The binder covers a surface of a bacterial DsrE family protein where isoleucine and tyrosine side chains form a hydrophobic patch bordered by polar and charged residues. It is a 67-residue minibinder that meets this surface mainly through its second and third helices. All structures and binding outcomes described here come from computation, not from measurement.

Target sequence: MKKIIALASLLSTAFLVQAQTPDYRVVFDMTSKDSTNQQALVRQMALISKSNADAKLEAVIYGQGLDIVLKGKTAQEPALAQLMANKNVTFKVCEATMKRNNIDRSQLIPGVEVVPDGIYEIITKQKEGWGYIKVAH

Starting binder sequence: QLSEDEVKTPEELRRYIIYVLQNDPGLTADQREIFRLLLFHAERMDPNDEEVFERIKRTFFRFLAKQ

Structure prediction before any mutation:
Amino acid sequence: MKKIIALASLLSTAFLVQAQTPDYRVVFDMTSKDSTNQQALVRQMALISKSNADAKLEAVIYGQGLDIVLKGKTAQEPALAQLMANKNVTFKVCEATMKRNNIDRSQLIPGVEVVPDGIYEIITKQKEGWGYIKVAH
Amino acid sequence: QLSEDEVKTPEELRRYIIYVLQNDPGLTADQREIFRLLLFHAERMDPNDEEVFERIKRTFFRFLAKQ
């Protein structure tokens, strides 16, 4: 009895470790001004969100990527609004990048969040165990 | 050894991050993980993207100063 119980406990522990599905948490690194890359980001986030409603998706916008989060600057504005209706989906823009480009918060698509530094945010997510995807180029 | 102003290019930044990782015995495990991640980003960036360079450099020196 004790040997069977101990073996079952070991098997249960190993099974939990081996069978545990990874948390689906992905940070996207967006530095591209290319409209094709804007479409690719939105499409990939939509596909993941649709196939796994619990997936946590965060896009970090910095470098040359600002247009995707600016009102009137992207064809993707309706898709961003639709994506952000899911509380597990966030778009974050680098404040340092905004300042360099003379962009203020009133120019952002509603629901976009601001972080002090895009690389710092990405590194923080990577340290937390998030998957990392660089949007092409 | 180097100040932030003395690192002027992505190549210089990559070299200095590697140097710090190899030669600074005072780095915490957390700093080592952060610096390896920063090196990963510095290796993958567009070398002509000044904004991305500045973000990586700024973050590196911020965490280096936390000793």
């Amino acid at each position: 009895m004790k040997k069977i119980i101990a073996l079952a406990s070991l098997l249960s522990t190993a099974f939990l470790v081996q069978a545990q599905t990874p948390d689906y948490r992905v940070v996207f690194d967006m530095t591209s001004k290319d409209s094709t890359n804007q479409q690719a980001l939105v499409r990939q986030m939509a596909l993941i969100s649709k196939s796994n409603a619990d997936a946590k998706l965060e896009a970090v916008i910095y470098g040359q990527g600002l247009d995707i989060v600016l009102k009137g600057k992207t064809a993707q504005e309706p898709a961003l609004a639709q994506l952000m209706a899911n509380k597990n989906v966030t778009f974050k823009v680098c404040e340092a990048t905004m300042k360099r480009n003379n962009i203020d918060r009133s120019q952002l698509i509603p629901g976009v969040e601001v972080v002090p530094d895009g690389i710092y945010e990405i590194i923080t997510k990577q340290k937390e165990g998030w998957g990392y995807i660089k949007v092409a180029h | 050894q180097l100040s932030e102003d003395e690192v002027k290019t992505p190549e210089e930044l990559r070299r200095y991050i590697i140097y710090v990782l190899q030669n600074d015995p005072g780095l915490t495990a957390d700093q080592r993980e952060i610096f390896r991640l920063l090196l990963f980003h510095a290796e993958r960036m567009d070398p002509n993207d000044e904004e991305v360079f500045e973000r990586i450099k700024r973050t590196f020196f911020r965490f280096l100063a936390k000793q």

Each candidate is made from, and compared with, the template, which is the best design so far. All mutations are in the binder.

The first candidate carries R55P. In helix 3, binder Arg55 lies against target Ala96 and Ile119 and forms a salt bridge with Asp117, close to the like-charged Arg100. The variant shows poorer predicted binding. Proline retains only the Ile119 contact, and although binder Arg58 takes up the salt bridge, this probably cannot offset the lost packing and proline's strain on a helix.

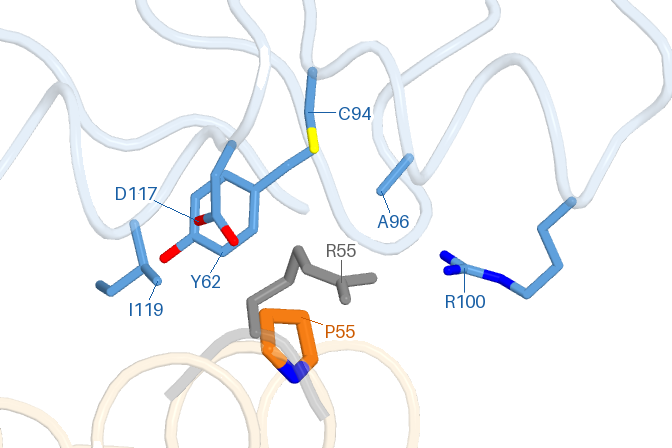
R55P near target Ala96, Asp117 and Ile119, with the old side chain gray, the new one orange and target residues blue. The close-ups each come from a single predicted structure, whose polar contacts are dashed; the text counts only contacts that most of the models share.

E33Q+L37T alters helix 2, where Glu33 pairs with target Lys127 and Leu37 rests on target Ile123 and Gln126. Here the mutations keep predicted binding about steady. Gln33 only grazes Lys127 and Thr37 keeps Ile123 alone, while binder Asp46 reaches target His137. The lost contacts may be minor or compensated.

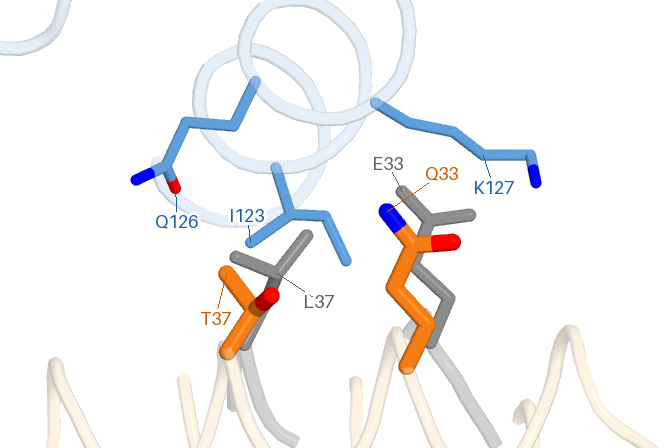
E33Q+L37T beside target Ile123, Gln126 and Lys127.

R55K exchanges the arginine paired with target Asp117 for another positive residue. Put simply, the modelled binder sticks far less tightly. No reliable bound structure emerges, so contacts cannot explain the result, but positive charge alone seems insufficient here.

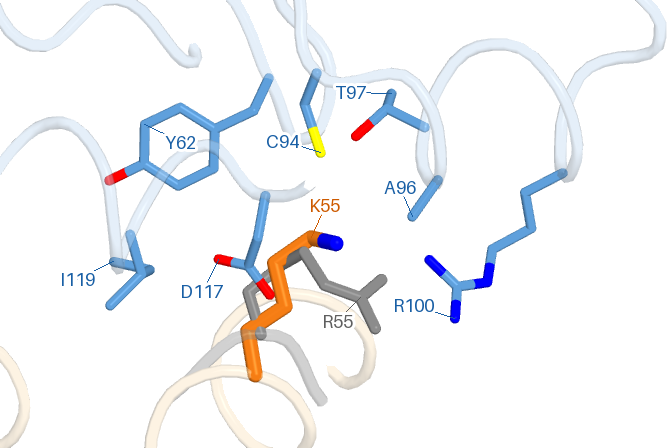
R55K with target Ala96, Arg100, Asp117 and Ile119.

T59I replaces a helix 3 threonine that only brushes target Asp117, Ile119 and Tyr120. For this variant, the computed affinity holds roughly steady. Ile59 packs against Ile119 and Tyr120, but binder His41, Glu51 and Val52 each give up a contact, which may cancel the benefit.

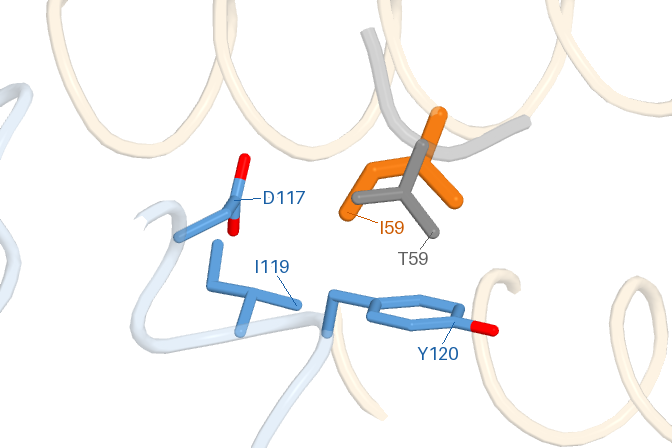
T59I facing target Asp117, Ile119 and Tyr120.

F40W enlarges the helix 2 ring that lies on target Tyr132. Judged against the template, it confers diminished predicted binding. Trp40 still meets Tyr132 and some contacts form elsewhere, but binder His41 loses target Ile119, suggesting that the larger ring disturbs its neighbour.

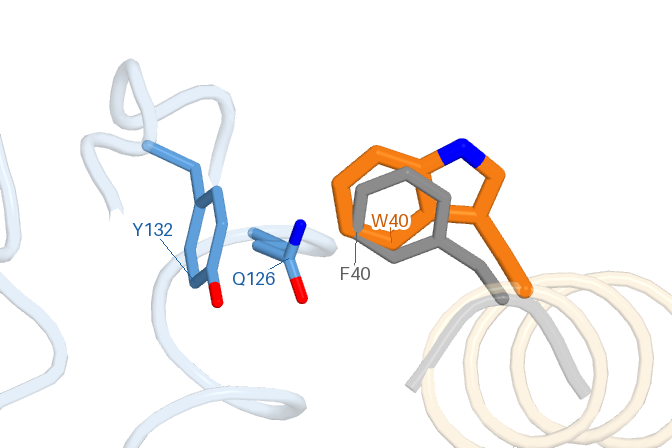
F40W beside target Gln126 and Tyr132.

E54D shortens a helix 3 side chain that scarcely reaches target Arg100. The variant is expected to bind about as well as the template. Asp54 makes a salt bridge with Arg100, perhaps too peripheral to add much.

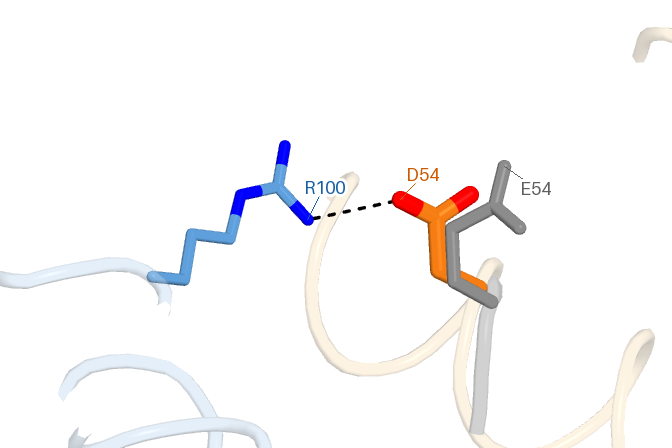
E54D with target Arg100.

T59V swaps a hydroxyl for a methyl group on the threonine skirting target Asp117, Ile119 and Tyr120. This variant shows better predicted binding and becomes the template. Val59 packs against Ile119 and Tyr120 without the losses seen with isoleucine, so it probably adds hydrophobic contact at a size the site accommodates.

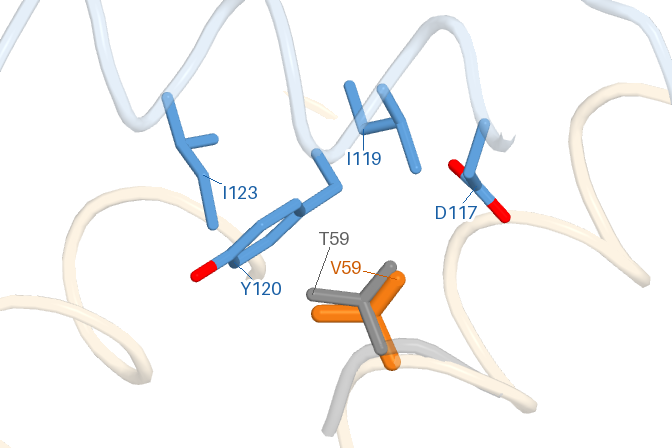
T59V facing target Asp117, Ile119, Tyr120 and Ile123.

E51Y replaces a glutamate early in helix 3 that contacts target Gly63, Thr97 and Arg100 and hydrogen-bonds to Thr97. Here the mutation sharply lowers computed binding. Tyr51 keeps these partners, but binder Glu50 loses its salt bridge to Arg100, and binder Arg55 and Val59 lose target Ile119. The bulky ring may displace the helix.

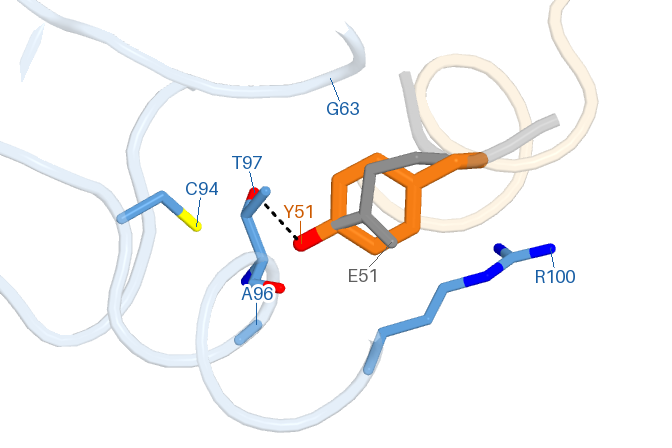
E51Y among target Gly63, Thr97 and Arg100.

E51D+R55E shortens that same glutamate and reverses the charge of the arginine paired with target Asp117. The pair is predicted to make the binder stick more tightly, and both mutations join Val59 in the template. Asp51 forms a salt bridge with target Arg100. Glu55 lies near the like-charged Asp117 but hydrogen-bonds to the target backbone at Gly118 and Ile119, while binder Arg58 pairs with Asp117, possibly easing the repulsion. This comparison alone cannot credit either mutation.

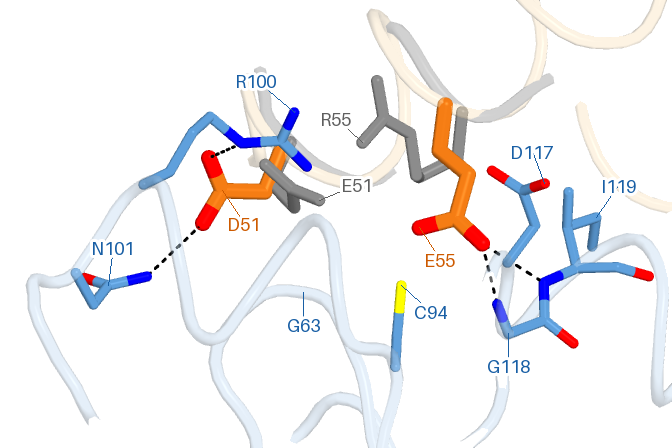
E51D+R55E with target Arg100, Asp117, Gly118 and Ile119.

H41W changes a helix 2 histidine that nestles against target Ile119, Ile123 and Tyr132 and hydrogen-bonds to Gln126. The predicted affinity declines steeply. The complex cannot be modelled with confidence, though one plausible reason is that tryptophan is too large for this site.

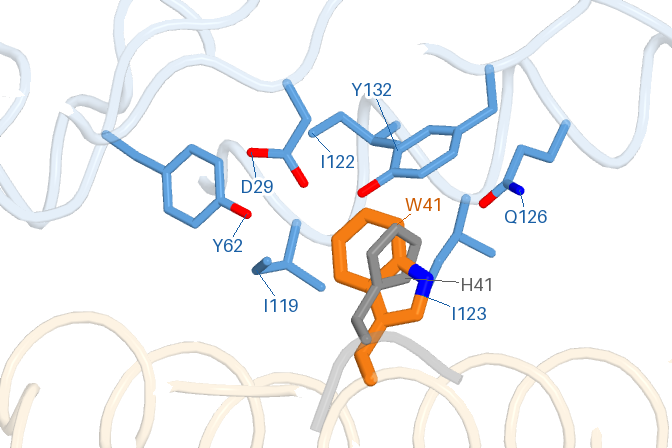
H41W among target Ile119, Ile123, Gln126 and Tyr132.

V52F enlarges a helix 3 valine that touches target Thr31 and Tyr62. Relative to the template, it confers greatly diminished binding in the model. Phe52 keeps Tyr62 but loses Thr31, suggesting a space suited to a small side chain.

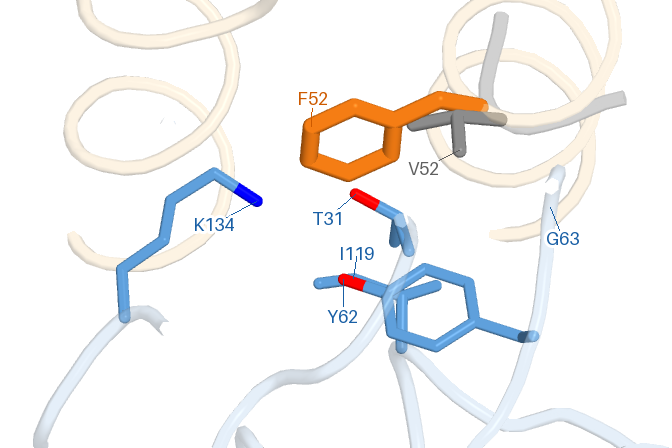
V52F beside target Thr31 and Tyr62.

E33K+L37K places lysines where binder Glu33 touches target Lys127 and binder Leu37 covers target Ile123 and Gln126. The variant is expected to bind less avidly than the template. Lys37 keeps the leucine's partners, but Lys33 has no stable contact and binder Asp30 loses its salt bridge to Lys127. Added positive charge near that target lysine is a likely cause.

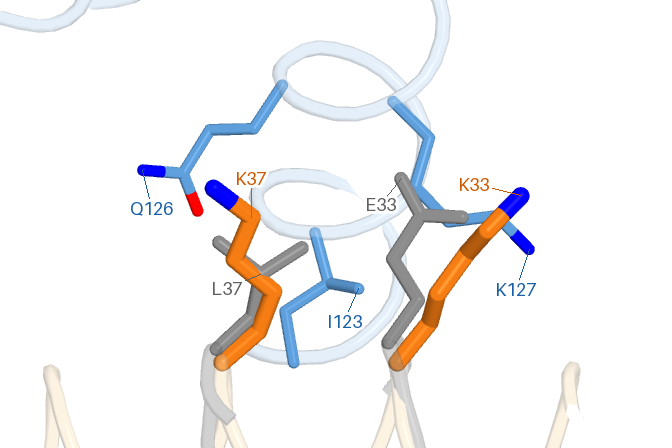
E33K+L37K near target Ile123, Gln126 and Lys127.

L37F+F63N alters the leucine on target Ile123 and Gln126 together with the helix 3 phenylalanine on target Tyr120. This variant shows poorer computed binding. Phe37 adds a contact with target Lys127, whereas Asn63 hardly reaches Tyr120. Lost aromatic packing may be responsible, although the two effects are not separated.

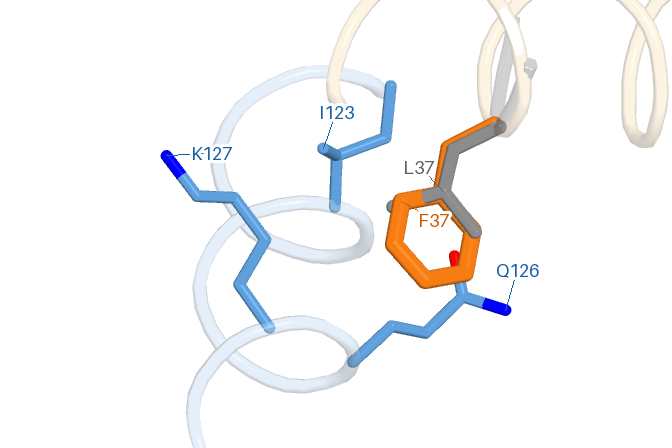
L37F beside target Ile123, Gln126 and Lys127.

E55R restores arginine in place of the glutamate that sits near target Asp117 and bonds to the backbone of Gly118 and Ile119. Here the mutation raises predicted binding and is carried forward. Arg55 regains Ala96 and the Asp117 salt bridge on the target, while binder Asp49, Glu50 and Asp51 gain polar contacts with target Gln64, Arg100 and Gly63, respectively. Charge complementarity probably helps. Because this design differs from the T59V template only by E51D, the earlier paired gain appears to come from Asp51.

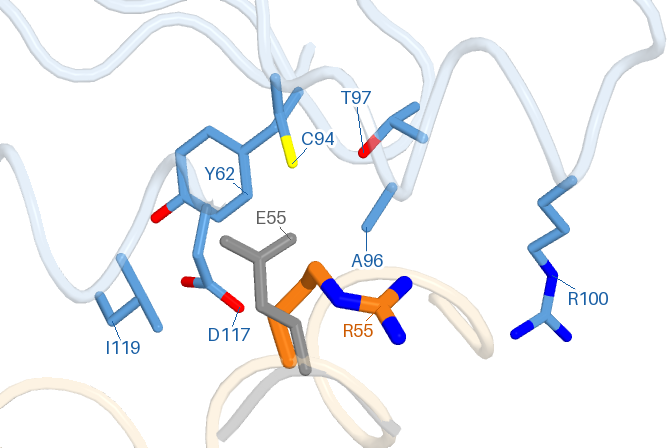
E55R with target Ala96, Arg100, Asp117 and Ile119.

D51L removes the aspartate that now hydrogen-bonds to target Thr97 and the Gly63 backbone and touches Arg100. In short, the modelled binder holds on much less tightly. Leu51 touches Gly63 and Arg100 but makes neither hydrogen bond, and binder Asp49 and Glu50 lose their polar contacts. This network seems to need a polar side chain at its centre.

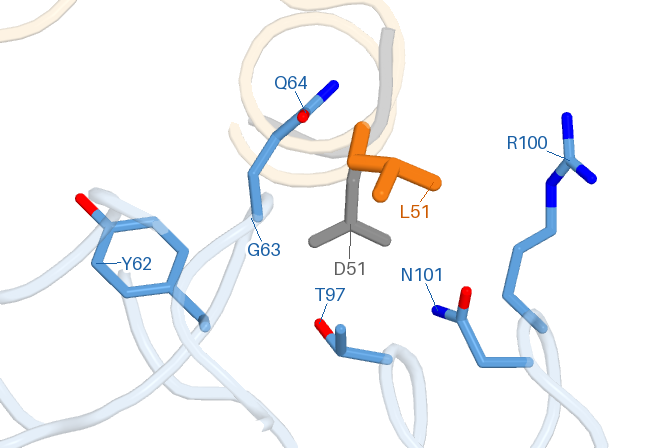
D51L among target Gly63, Gln64, Thr97 and Arg100.

E54Y replaces the glutamate lying just within reach of target Arg100. For this variant, the predicted affinity is essentially unchanged. Tyr54 leans on Arg100, but as with aspartate, closer contact from this position seems to matter little.

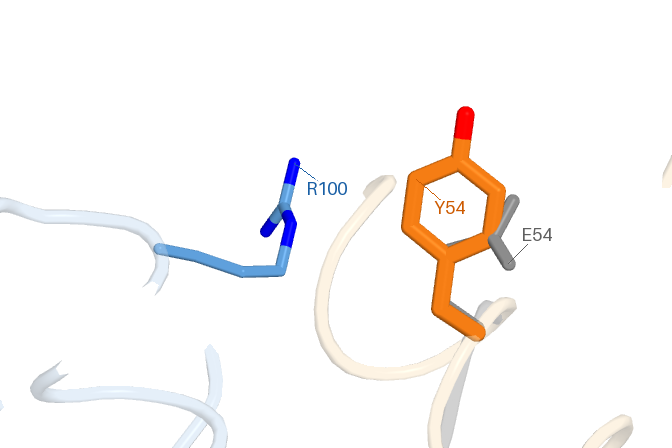
E54Y with target Arg100.

L37T+R55E changes the leucine on target Ile123 and Gln126 and the arginine paired with target Asp117. Judged against the template, the pair confers much weaker predicted binding. Thr37 loses Gln126, and Glu55 recovers its backbone hydrogen bonds but faces Asp117, this time without a salt bridge from binder Arg58. The earlier preference for Arg55 implicates R55E, and L37T may add to the loss.

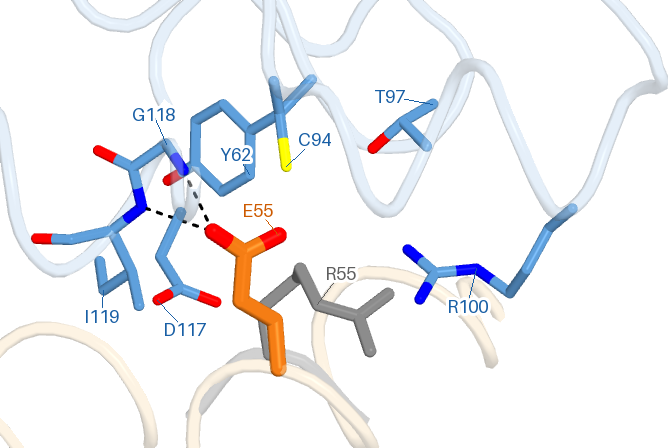
R55E near target Asp117, Gly118 and Ile119.

D51Y+I56L replaces the aspartate bonded to target Gly63 and Thr97 and a helix 3 isoleucine resting on target Ile119. The variant is expected to bind far less avidly than the template. Tyr51 hydrogen-bonds to Thr97 and Leu56 keeps Ile119, but binder Asp49 loses target Gly63 and Gln64, and binder His41 loses Ile119. The E51Y result points toward tyrosine's bulk, without excluding a cost from I56L.

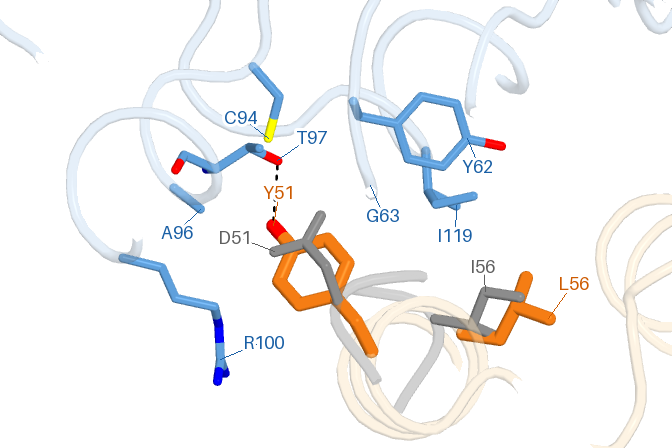
D51Y+I56L with target Gly63, Thr97, Arg100 and Ile119.

The best design overall is the starting binder with E51D+T59V. It is predicted to bind far better than the start, and its interface is modelled with confidence.

Final binder sequence: QLSEDEVKTPEELRRYIIYVLQNDPGLTADQREIFRLLLFHAERMDPNDEDVFERIKRVFFRFLAKQ

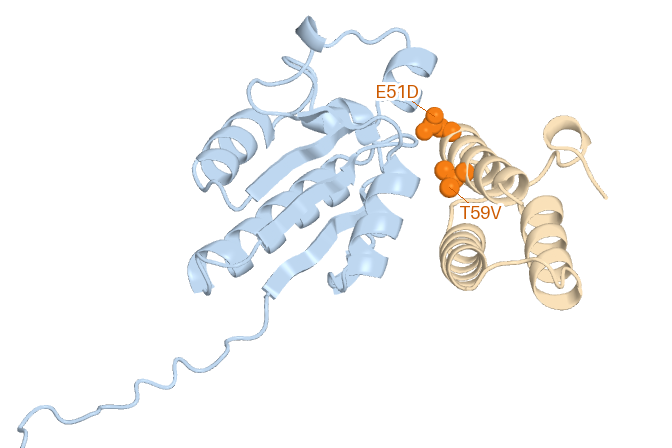
The final complex, with the target pale blue, the binder pale orange and the side chains changed by E51D+T59V as orange spheres.

The predictions favor a binder that covers target Ile119, Tyr120, Ile123 and Tyr132 with closely fitting hydrophobic side chains, here Leu37, Leu38, Phe40, Ile56, Val59 and Phe63, with His41 adding a hydrogen bond to target Gln126. Compact valines suit binder positions 52 and 59. At the polar border they favor a short, hydrogen-bonding acid at position 51, beside target Gly63, Thr97 and Arg100, and arginine specifically at 55, opposite target Asp117, while position 54 is tolerant. They disfavor larger aromatic residues at 40, 41 and 52, tyrosine or leucine at 51, and proline, lysine or glutamate at 55. On the evidence of paired mutations, they also argue against placing lysines near target Lys127 or giving up the aromatic ring at binder position 63.